A phenylalanine on one helix, flanked by aspartates and close to a lysine, gives this site its character: an aromatic ring amid charges. It belongs to an antitoxin SocA-like Panacea domain-containing protein, and the binder is an antibody Fv. All structures and outcomes here are computed predictions, untested by experiment.

Target sequence: MKQKERLKWFCNEILRRKLSLDDFDDKLIIQKAVYIAQKLGMDFNYNFGWHVRGVYSSALTVDIYEINDQDLEYSPSPKEREIAEKLLTIRNVFGHISRTFELISTVMYAREDRGMKDSEITEFVKIVKPWFSEKEIERAIQESYKLN

Starting design: VH: EVQLQESGPSLVKPSQTLSLTCSVTGDSSRSSPVSWIRKFPGNKLEYMGYIYYDIVFIYHPSLKSRISITRDTSKNQHYLQLSSVTTEDTATYYCANIDQGYWGEGTLVTVSA VL: DIVLTQSPATLSVTPGDSVSLSCRASQSDDILIHWYQQKSHESPRLLIKYRKKRHSGIPSRFSGSGSGTDFTLSINSVETEDFGMYFCQQDNEGIYTFGGGTKLEIK

A model of the two together, with the target as the first chain:
């Protein structure tokens, strides 16, 4: 099984640099990006729950810690590369990669895990993540549809 | 290397607002959270919240209505305000970059009539 | 809410003894535990990050272990400078929960 090799490739691809465990930004980005990738069909088999900063998997954090210093090689499939390119296309929509993936993953959670309609998503995100404006949330809903 | 330094009054009266400043040097604090932690007289540590960019998270629901965490990026300073204090808020207050293990020296704040 | 329970509350030892400090989490998650030392009138000092990774400058007599809900800080051959408070802390995406501490004191 090459799940850890794929994970390391994916982390480096999304960050465009080597992941740093001392960087809160990198850790937050990877949690959200892996969640989004799984919803798009790149299944790493992580179970994500709803945590205080949104979707989170502690097993993913443990795996990142274990692979961080390993030299792992991976050759992605065309579909895996396509999914990574979709995330790279949107990664800076809201000025910061972490802010973008936090909001996009929250919107996808609301729609796909909770079954919310777009109007319900806006209200949900306003309540659980009050640091995002209504305009940002509406934009994120639109951007999340572009990923499909 | 990152250095953090807390400053503010050492004595605050009940019902007033406690205001503290954290000055950060030697770090680009924009990409890392600055956290506020307090240690009560019985050596109990309590995580209060953090600011990350302009995103604020307050850990305890009981603090949400009383706490404000803000920053001024041009001064590389972070601020904690805690309103309606009681003697139970007496503690040593720290600011820290938890992810990298850097803590300020702490400042003791006593709430007393 | 994850509660971290440290035991014992106080541990009295003679310099040269080897000791183990316990930190137990209330929930069975894959939790990464950090360990701190705090001496009187000092700021907390990071010792161990991510269960077992020693922070820069920390002597090799300190080591961390454990998984699941049970975590241990070990000090091989305690030195006089090691007396003080020890805290475990969990880190779940910016949620920092601290244990109640273990006081390591001279016998």
């Amino acid at each position: 099984m090459k799940q850890k090799e794929r994970l390391k490739w994916f982390c480096n691809e999304i960050l465009r640099r080597k992941l740093s465990l001392d960087d809160f930004d990198d850790k937050l980005i990877i949690q959200k990006a892996v969640y989004i990738a799984q919803k798009l069909g790149m299944d790493f088999n992580y179970n994500f729950g709803w945590h205080v900063r949104g979707v989170y998997s502690s097993a993913l954090t443990v795996d990142i810690y274990e692979i961080n210093d390993q030299d792992l090689e991976y050759s992605p499939s065309p579909k895996e590369r396509e999914i990574a390119e979709k995330l790279l296309t949107i990664r800076n929509v809201f000025g910061h990669i972490s802010r973008t993936f936090e909001l996009i993953s929250t919107v996808m959670y609301a729609r796909e895990d909770r079954g919310m309609k777009d109007s319900e998503i806006t209200e949900f995100v306003k309540i659980v993540k009050p640091w995002f404006s209504e305009k940002e949330i509406e934009r994120a809903i639109q951007e999340s549809y572009k990923l499909n | 290397e990152v250095q953090l330094q807390e400053s503010g009054p050492s004595l605050v009266k009940p019902s007033q607002t406690l205001s503290l400043t954290c000055s950060v040097t030697g770090d680009s604090s924009r990409s890392s959270p600055v956290s506020w932690i307090r240690k009560f007289p019985g050596n109990k540590l309590e995580y209060m919240g953090y600011i990350y960019y302009d995103i604020v998270f307050i850990y305890h629901p009981s603090l949400k209505s009383r706490i404000s965490i803000t920053r001024d990026t041009s001064k590389n300073q972070h601020y904690l305000q805690l309103s309606s204090v009681t003697t139970e808020d007496t503690a040593t207050y720290y600011c820290a970059n938890i992810d990298q293990g850097y803590w300020g020296e702490g400042t003791l704040v006593t709430v007393s009539a | 809410d994850i509660v971290l329970t440290q035991s014992p509350a106080t541990l009295s030892v003679t310099p040269g003894d080897s000791v183990s400090l316990s930190c137990r989490a209330s929930q069975s998650d894959d939790i990464l535990i950090h360990w701190y030392q705090q001496k009187s009138h000092e700021s907390p000092r990071l010792l161990i990050k991510y269960r077992k990774k020693r922070h820069s400058g920390i002597p090799s007599r300190f080591s961390g272990s454990g998984s699941g809900t049970d975590f241990t800080l070990s000090i091989n051959s305690v030195e006089t400078e090691d007396f003080g408070m020890y805290f475990c802390q969990q880190d779940n995406e910016g949620i920092y929960t601290f244990g109640g501490g273990t006081k390591l004191e001279i016998k």

Heavy- and light-chain residues carry the prefixes H: and L:, and target residues carry none. Numbering runs sequentially along each chain. At the outset, the heavy chain surrounds that ring, Phe24, and reaches Asp25 and Arg53, while the light chain extends from His51 and Tyr56 to Tyr65. The starting design is the first lead.

## Step 1: Heavy-chain loops

The interface after H:Tyr52His and H:Asp99Asn is predicted to be more stable, and both mutations are kept. In CDR-H2, histidine gives up the tyrosine's contacts with Leu28 and Ser98, retains Phe24 and a hydrogen bond to Asp25, and adds one to Arg53. Its ring can both donate and accept hydrogen bonds, which may suit these oppositely charged neighbours. In CDR-H3, H:Asn99 loses the salt bridge to Lys27 but stays against Phe24.

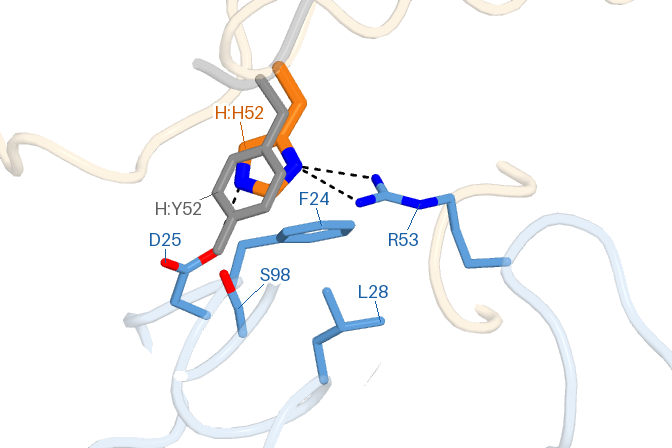
H:Tyr52His near Phe24, Asp25 and Arg53, with the old side chain gray, the new one orange and target residues blue. Here and below, any dashes link polar atoms that lie close in one sampled model; some don't hold up in repeat predictions, and the text doesn't count them.

## Step 2: CDR-L3

The L:Asn92Tyr and L:Gly94Phe mutant looks like an improvement in the model and becomes the current lead. Where glycine only grazed Phe24, phenylalanine lies against Phe24, Lys27, Leu28, Gln31, Arg53 and Tyr56. L:Tyr92 trades a hydrogen bond to Tyr56 for packing against Ser58. Filling space among aromatic and aliphatic groups is the likeliest benefit, though neither mutation is tried alone.

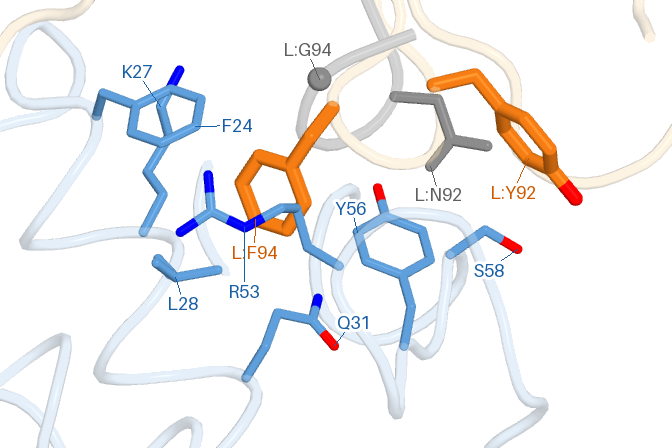
L:Gly94Phe and L:Asn92Tyr with Phe24, Lys27, Leu28, Arg53, Tyr56 and Ser58.

## Step 3: Three loops

Versus the current lead, the variant with H:Pro33Ala, L:Lys52Asn and L:Glu93Asp is predicted to bind better, and all three carry forward. The shorter acid in CDR-L3 keeps its hydrogen bonds to His51 and Tyr56 and adds one to the Val52 backbone. H:Ala33 still touches Phe24, and neighbouring H:Ser32 gains a hydrogen bond to Asp25. Position L:52 has no steady contact either way. The added polar bonds may explain the gain.

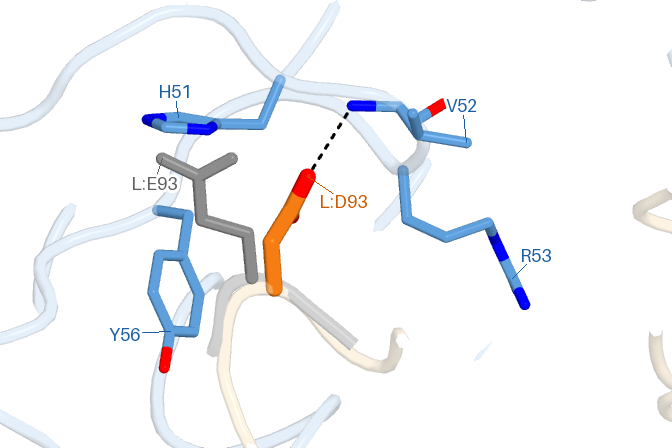
L:Glu93Asp beside His51, Val52, Arg53 and Tyr56.

## Step 4: CDR-L3

With L:Asp91Glu and L:Ile95Gln, the modelled interface is plausibly as stable as before, so the lead stands. Glutamate preserves the salt bridge to Lys27 and also packs against and hydrogen-bonds to Tyr65, while L:Asp93 loses its bond to His51. Both residues at L:95 merely brush Val52. Lys27 seems to accept an acid of either length.

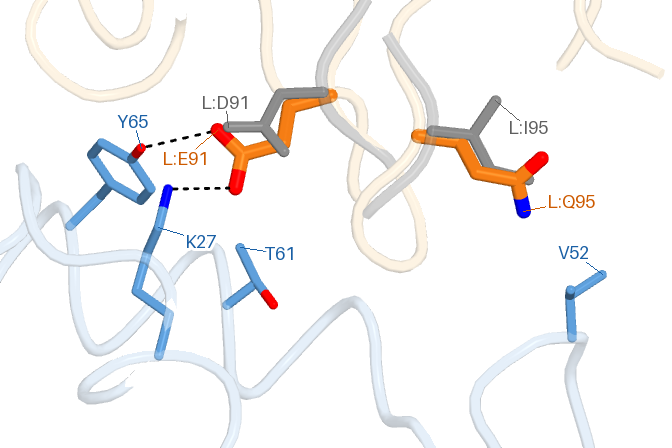
L:Asp91Glu and L:Ile95Gln with Lys27, Val52, Thr61 and Tyr65.

## Step 5: CDR-L2 and CDR-L3

The L:Tyr50Arg and L:Tyr96Trp mutant looks like a step backward in the prediction and is dropped. Arginine keeps the tyrosine's contact with Tyr65, reaches Leu21 and forms a salt bridge with Asp22. Tryptophan rests on Phe24, which L:Tyr96 only skimmed. These apparent gains do not explain the result.

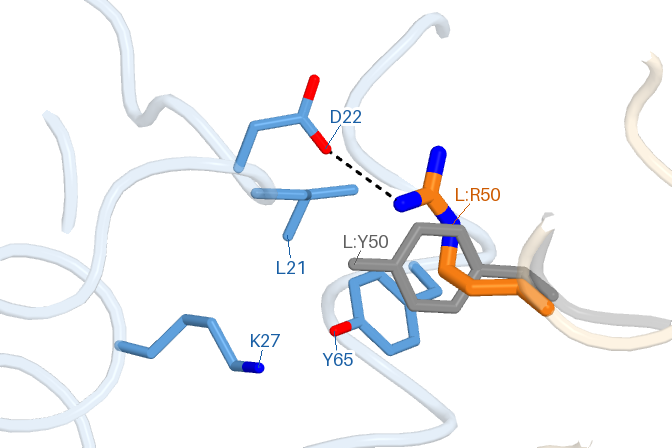
L:Tyr50Arg near Leu21, Asp22, Lys27 and Tyr65.

## Step 6: CDR-H1 and CDR-L1

The variant carrying H:Val34Trp and L:Leu32Val is predicted to bind better than the current lead and replaces it. Valine covers the same helical face as leucine, at Thr61, Val62 and Tyr65, and L:Tyr96 now settles against Phe24. Neither residue at H:34 steadily touches the target. A closer fit or an indirect change in loop shape is possible, but the contacts leave the cause open.

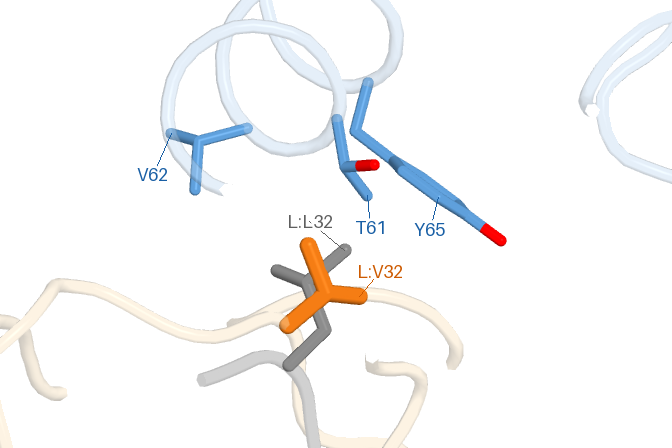
L:Leu32Val against Thr61, Val62 and Tyr65.

## Step 7: Light-chain loops

After L:Asp29Asn, L:Lys53Tyr and L:Asp91Tyr, the interface is predicted to be far less stable, and the variant is discarded. It cannot be placed confidently on the target. In the lead, L:Asp29 makes no steady contact, but L:Lys53 pairs with Asp69, and L:Asp91 pairs with Lys27 while hydrogen-bonding to Tyr65. Tyrosine can reproduce neither salt bridge, a plausible reason for the loss.

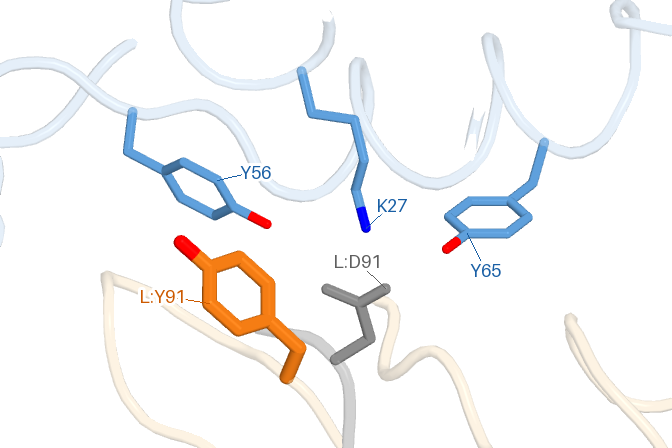
L:Asp91Tyr laid onto the earlier design's pose, with Lys27, Tyr56 and Tyr65.

## Step 8: CDR-H2 and CDR-L3

The H:Phe57Ala and L:Asp91Glu mutant looks like a wash in the model, leaving the lead unchanged. Glutamate again holds Lys27 and Tyr65. Alanine loses the ring's contact with Val52, but H:Ile58 takes it up, and H:Val56 meets Arg53 and Trp131. Neighbouring hydrophobic residues appear able to cover for the missing ring.

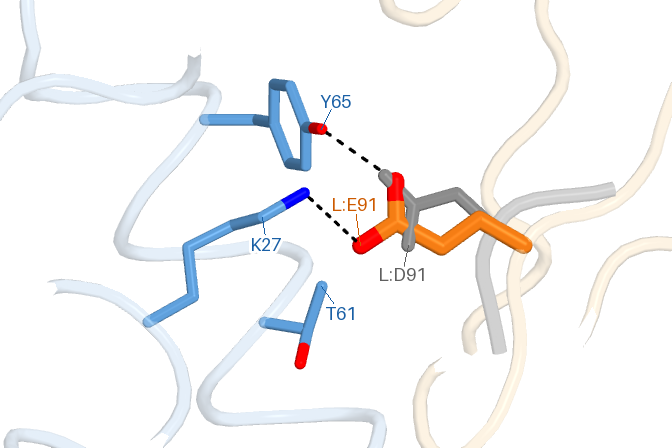
L:Asp91Glu with Lys27, Thr61 and Tyr65.

## Step 9: CDR-H3 and CDR-L3

With H:Asn99Asp and L:Tyr92His, predicted binding about equals that of the current lead, which stays. Aspartate turns a hydrogen bond to Lys27 into a salt bridge and touches Phe24 as well as Asp22. The smaller histidine keeps Tyr56 but loses His51 and Ser58. The effects may cancel, or both positions may simply be tolerant.

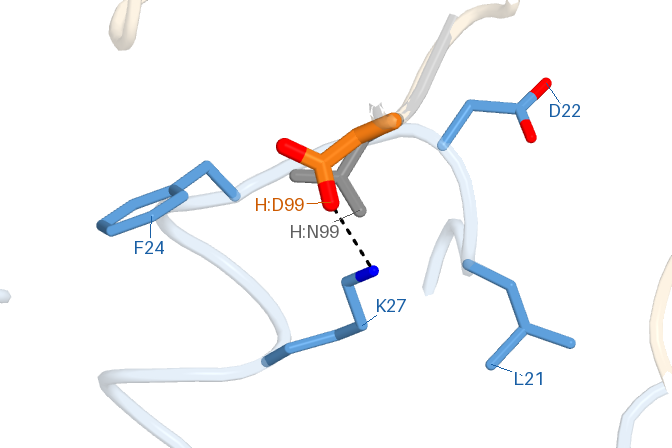
H:Asn99Asp among Leu21, Asp22, Phe24 and Lys27.

## Step 10: CDR-H1 and CDR-H2

The interface after H:Arg30Thr and H:Ile55Gly is computed to be less stable, and neither is retained. Although close to the like-charged Arg17, H:Arg30 forms salt bridges with Asp23 and Asp26; threonine scarcely reaches Asp23. Glycine removes the isoleucine's packing against Arg53 and Trp131. Either the lost charge pairing or the lost hydrophobic cover could be responsible.

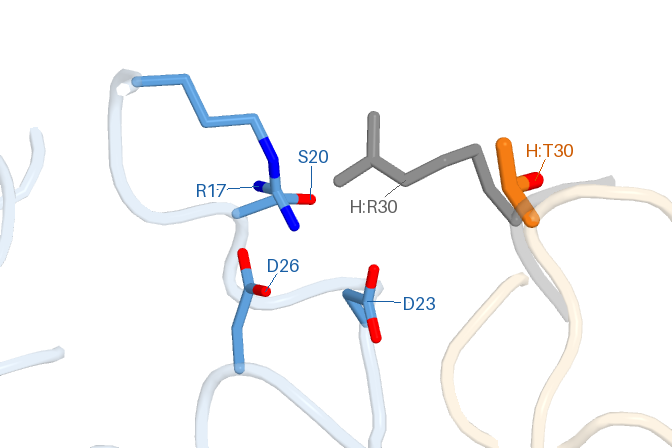
H:Arg30Thr with Arg17, Ser20, Asp23 and Asp26.

## Step 11: CDR-H2 and light framework

The H:Tyr50Ile, H:Phe57Tyr and L:Lys49Gly mutant is a predicted setback and is set aside. Isoleucine still touches Phe24 but has no hydroxyl to bond with Arg53, while H:Tyr57 sits on Val52 as phenylalanine did. Glycine removes the framework's salt bridge to Asp22, and H:Arg30 also loses Asp23 and Asp26. Hydrophobic contact survives, so the missing polar partners are the likelier cost.

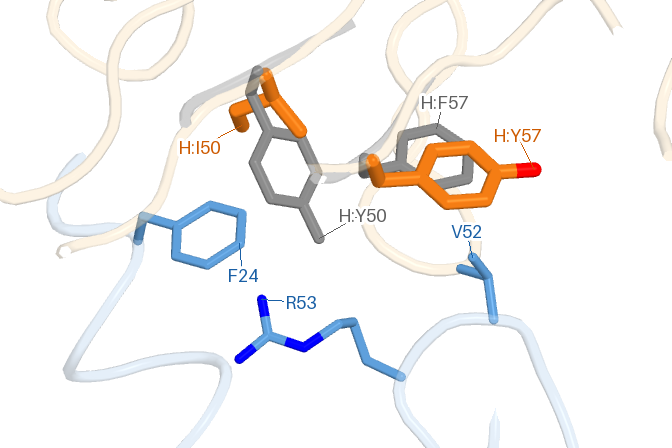
H:Tyr50Ile and H:Phe57Tyr with Phe24, Val52 and Arg53.

## Step 12: CDR-L1 and CDR-L3

Versus the current lead, the L:Val32Ala and L:Asp91Ser variant is expected to bind worse and goes no further. Alanine loses steady contact with Thr61, Val62 and Tyr65. Serine gives up Lys27 and Tyr65 and only grazes Tyr56. Nearby, L:His34 leaves Tyr65 and L:Tyr50 leaves Glu66, suggesting that the light chain's hold along this helix loosens.

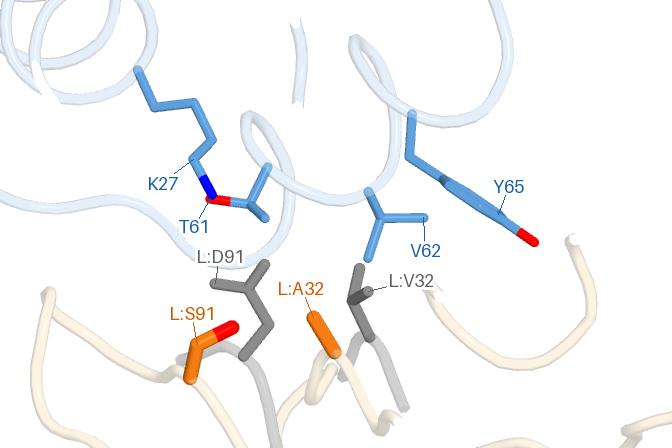
L:Asp91Ser and L:Val32Ala with Lys27, Thr61, Val62 and Tyr65.

## Step 13: CDR-H1 and CDR-L3

After H:Ser32Pro, L:Ile95Leu and L:Tyr96Glu, the modelled interface is much less stable, and the lead is kept. Proline cannot supply serine's hydrogen bond to Asp25, and glutamate loses the aromatic contact with Phe24. Leucine preserves the packing on Val52, so suspicion falls on the other two mutations. An added acid may also be unwelcome near this aspartate-rich stretch.

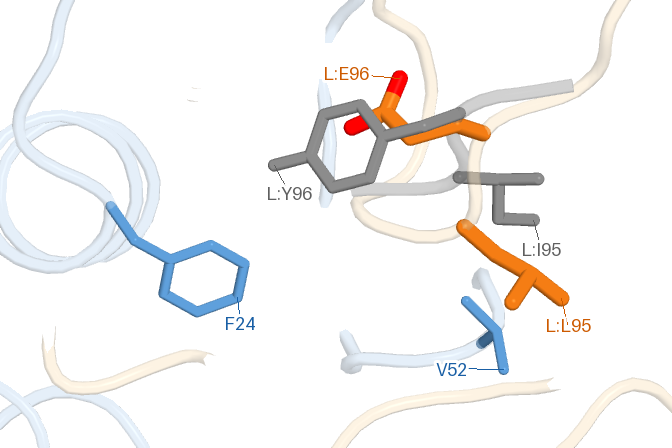
L:Ile95Leu and L:Tyr96Glu with Phe24 and Val52.

## Step 14: CDR-L2 and CDR-L3

The L:Tyr50Ser and L:Asp93Asn mutant comes out about even in the prediction and is not adopted. Serine keeps Tyr65 but loses the packing and hydrogen bond to Glu66. Asparagine retains the bonds to His51 and Tyr56 while letting go of Val52. Neither the ring at L:50 nor the charge at L:93 seems essential.

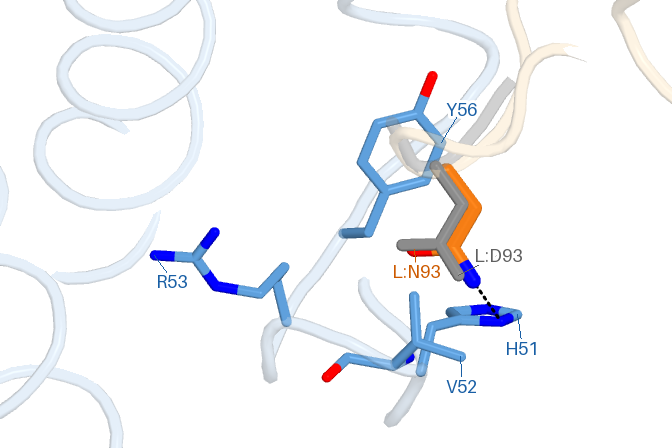
L:Asp93Asn beside His51, Val52, Arg53 and Tyr56.

## Step 15: CDR-L3

With L:Asp91Arg, L:Asp93Tyr and L:Ile95Val, predicted binding falls far below the current lead's, and the variant is rejected. No reliable bound arrangement emerges. In the lead's geometry, arginine would put a positive charge where an acid pairs with Lys27, and tyrosine could crowd the His51 loop that L:Asp93 bonds to. Valine, shortening the side chain against Val52, seems the mildest change.

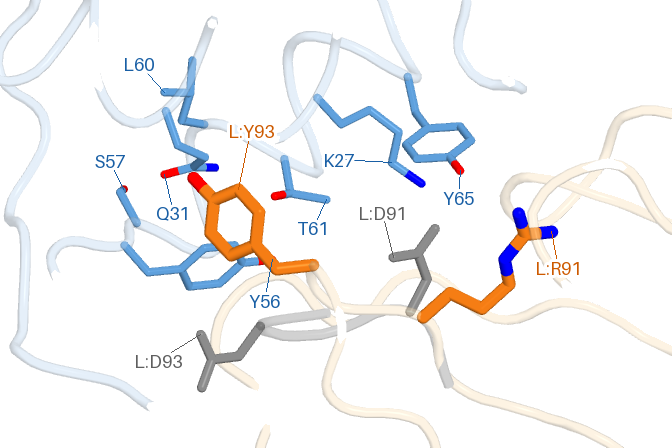
L:Asp93Tyr and L:Asp91Arg laid onto the earlier design's pose, with Lys27, Gln31, Tyr56 and Tyr65.

## Step 16: CDR-H2 and CDR-L1

The interface after H:Tyr50Met, H:His52Phe and L:Val32Leu is predicted to be far less stable, so the lead stands. Both new heavy-chain residues touch Phe24, and phenylalanine also reaches Leu28 and Ser98, but the hydrogen bonds from these positions to Arg53 and Asp25 disappear. H:Ser32 loses Asp25 too. Leucine meets the same residues as valine. Extra packing probably cannot compensate for leaving charged groups with fewer partners.

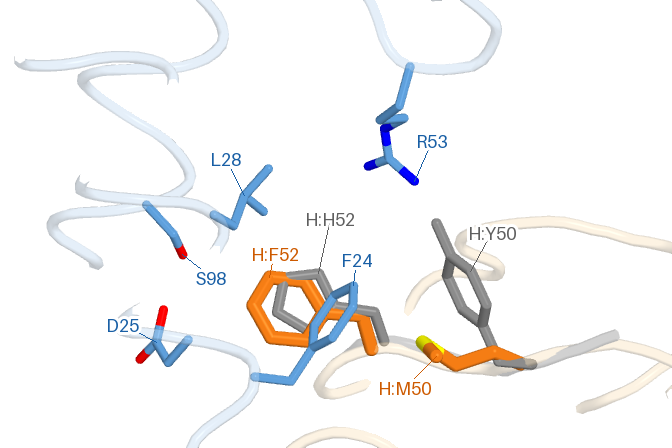
H:His52Phe and H:Tyr50Met with Phe24, Asp25, Leu28, Arg53 and Ser98.

## Step 17: CDR-H2 and CDR-L3

The H:Ile55Gly and L:Tyr92Asn mutant looks like a step backward in the model and is not kept. Glycine again abandons Arg53 and Trp131, although H:Val56 moves onto them, and H:Asp54 comes near the like-charged Glu102. Asparagine keeps Tyr56 but loses His51 and Ser58. Histidine lost those same contacts in step 9 without a net penalty, which points tentatively to the glycine.

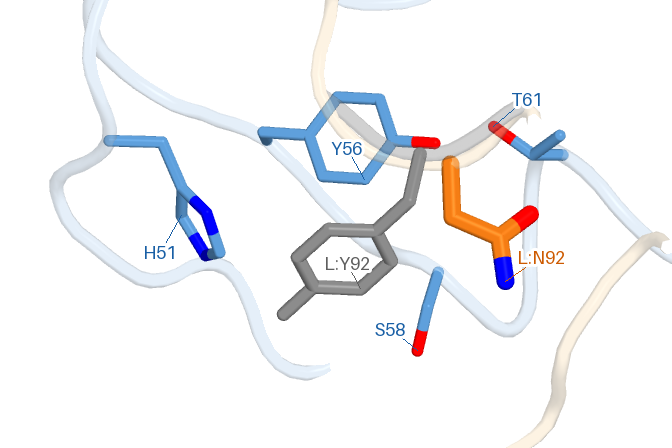
L:Tyr92Asn with His51, Tyr56, Ser58 and Thr61.

## The resulting design

The best design overall is the lead from step 6, combining the mutations of steps 1, 2, 3 and 6. It is predicted to bind far better than the starting design, with a confidently modelled interface.

Final design: VH: EVQLQESGPSLVKPSQTLSLTCSVTGDSSRSSAWSWIRKFPGNKLEYMGYIHYDIVFIYHPSLKSRISITRDTSKNQHYLQLSSVTTEDTATYYCANINQGYWGEGTLVTVSA VL: DIVLTQSPATLSVTPGDSVSLSCRASQSDDIVIHWYQQKSHESPRLLIKYRNKRHSGIPSRFSGSGSGTDFTLSINSVETEDFGMYFCQQDYDFIYTFGGGTKLEIK

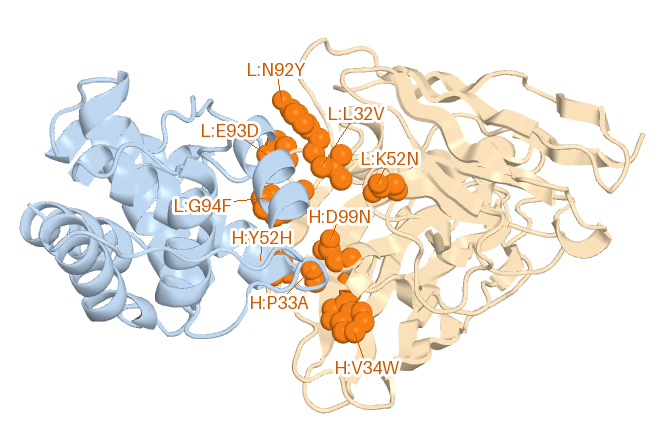
The whole final complex, with the target pale blue, the binder pale orange and side chains that differ from the start as orange spheres.

## What the target asks of a binder

The predictions favor aromatic cover around Phe24 together with partners for the surrounding charges, though every inference rests on mutations made in groups. L:Phe94 fills the space between Phe24, Leu28 and Tyr56, with L:Tyr96 alongside. H:Tyr50 and H:His52 combine ring packing with hydrogen bonds, both to Arg53 and the histidine to Asp25, which H:Ser32 also engages.

Lys27 favors an acid at L:91, either aspartate or glutamate. Basic residues at H:30, L:49 and L:53 match Asp23 and Asp26, Asp22, and Asp69 respectively. The His51 loop suits a compact hydrogen-bonding residue at L:93, while valine at L:32 and isoleucine at H:55 provide hydrophobic contact at Val62 and Trp131. Positions H:57, H:99, L:50 and L:92 each tolerate at least one alternative.

The modelled outcomes argue against losing the acid at L:91, putting nonpolar residues at H:50 and H:52, glycine at H:55, and proline at H:32 together with an acid at L:96. Added contacts alone do not guarantee a predicted gain, especially when they displace the hydrogen bonds to Asp25 and Arg53.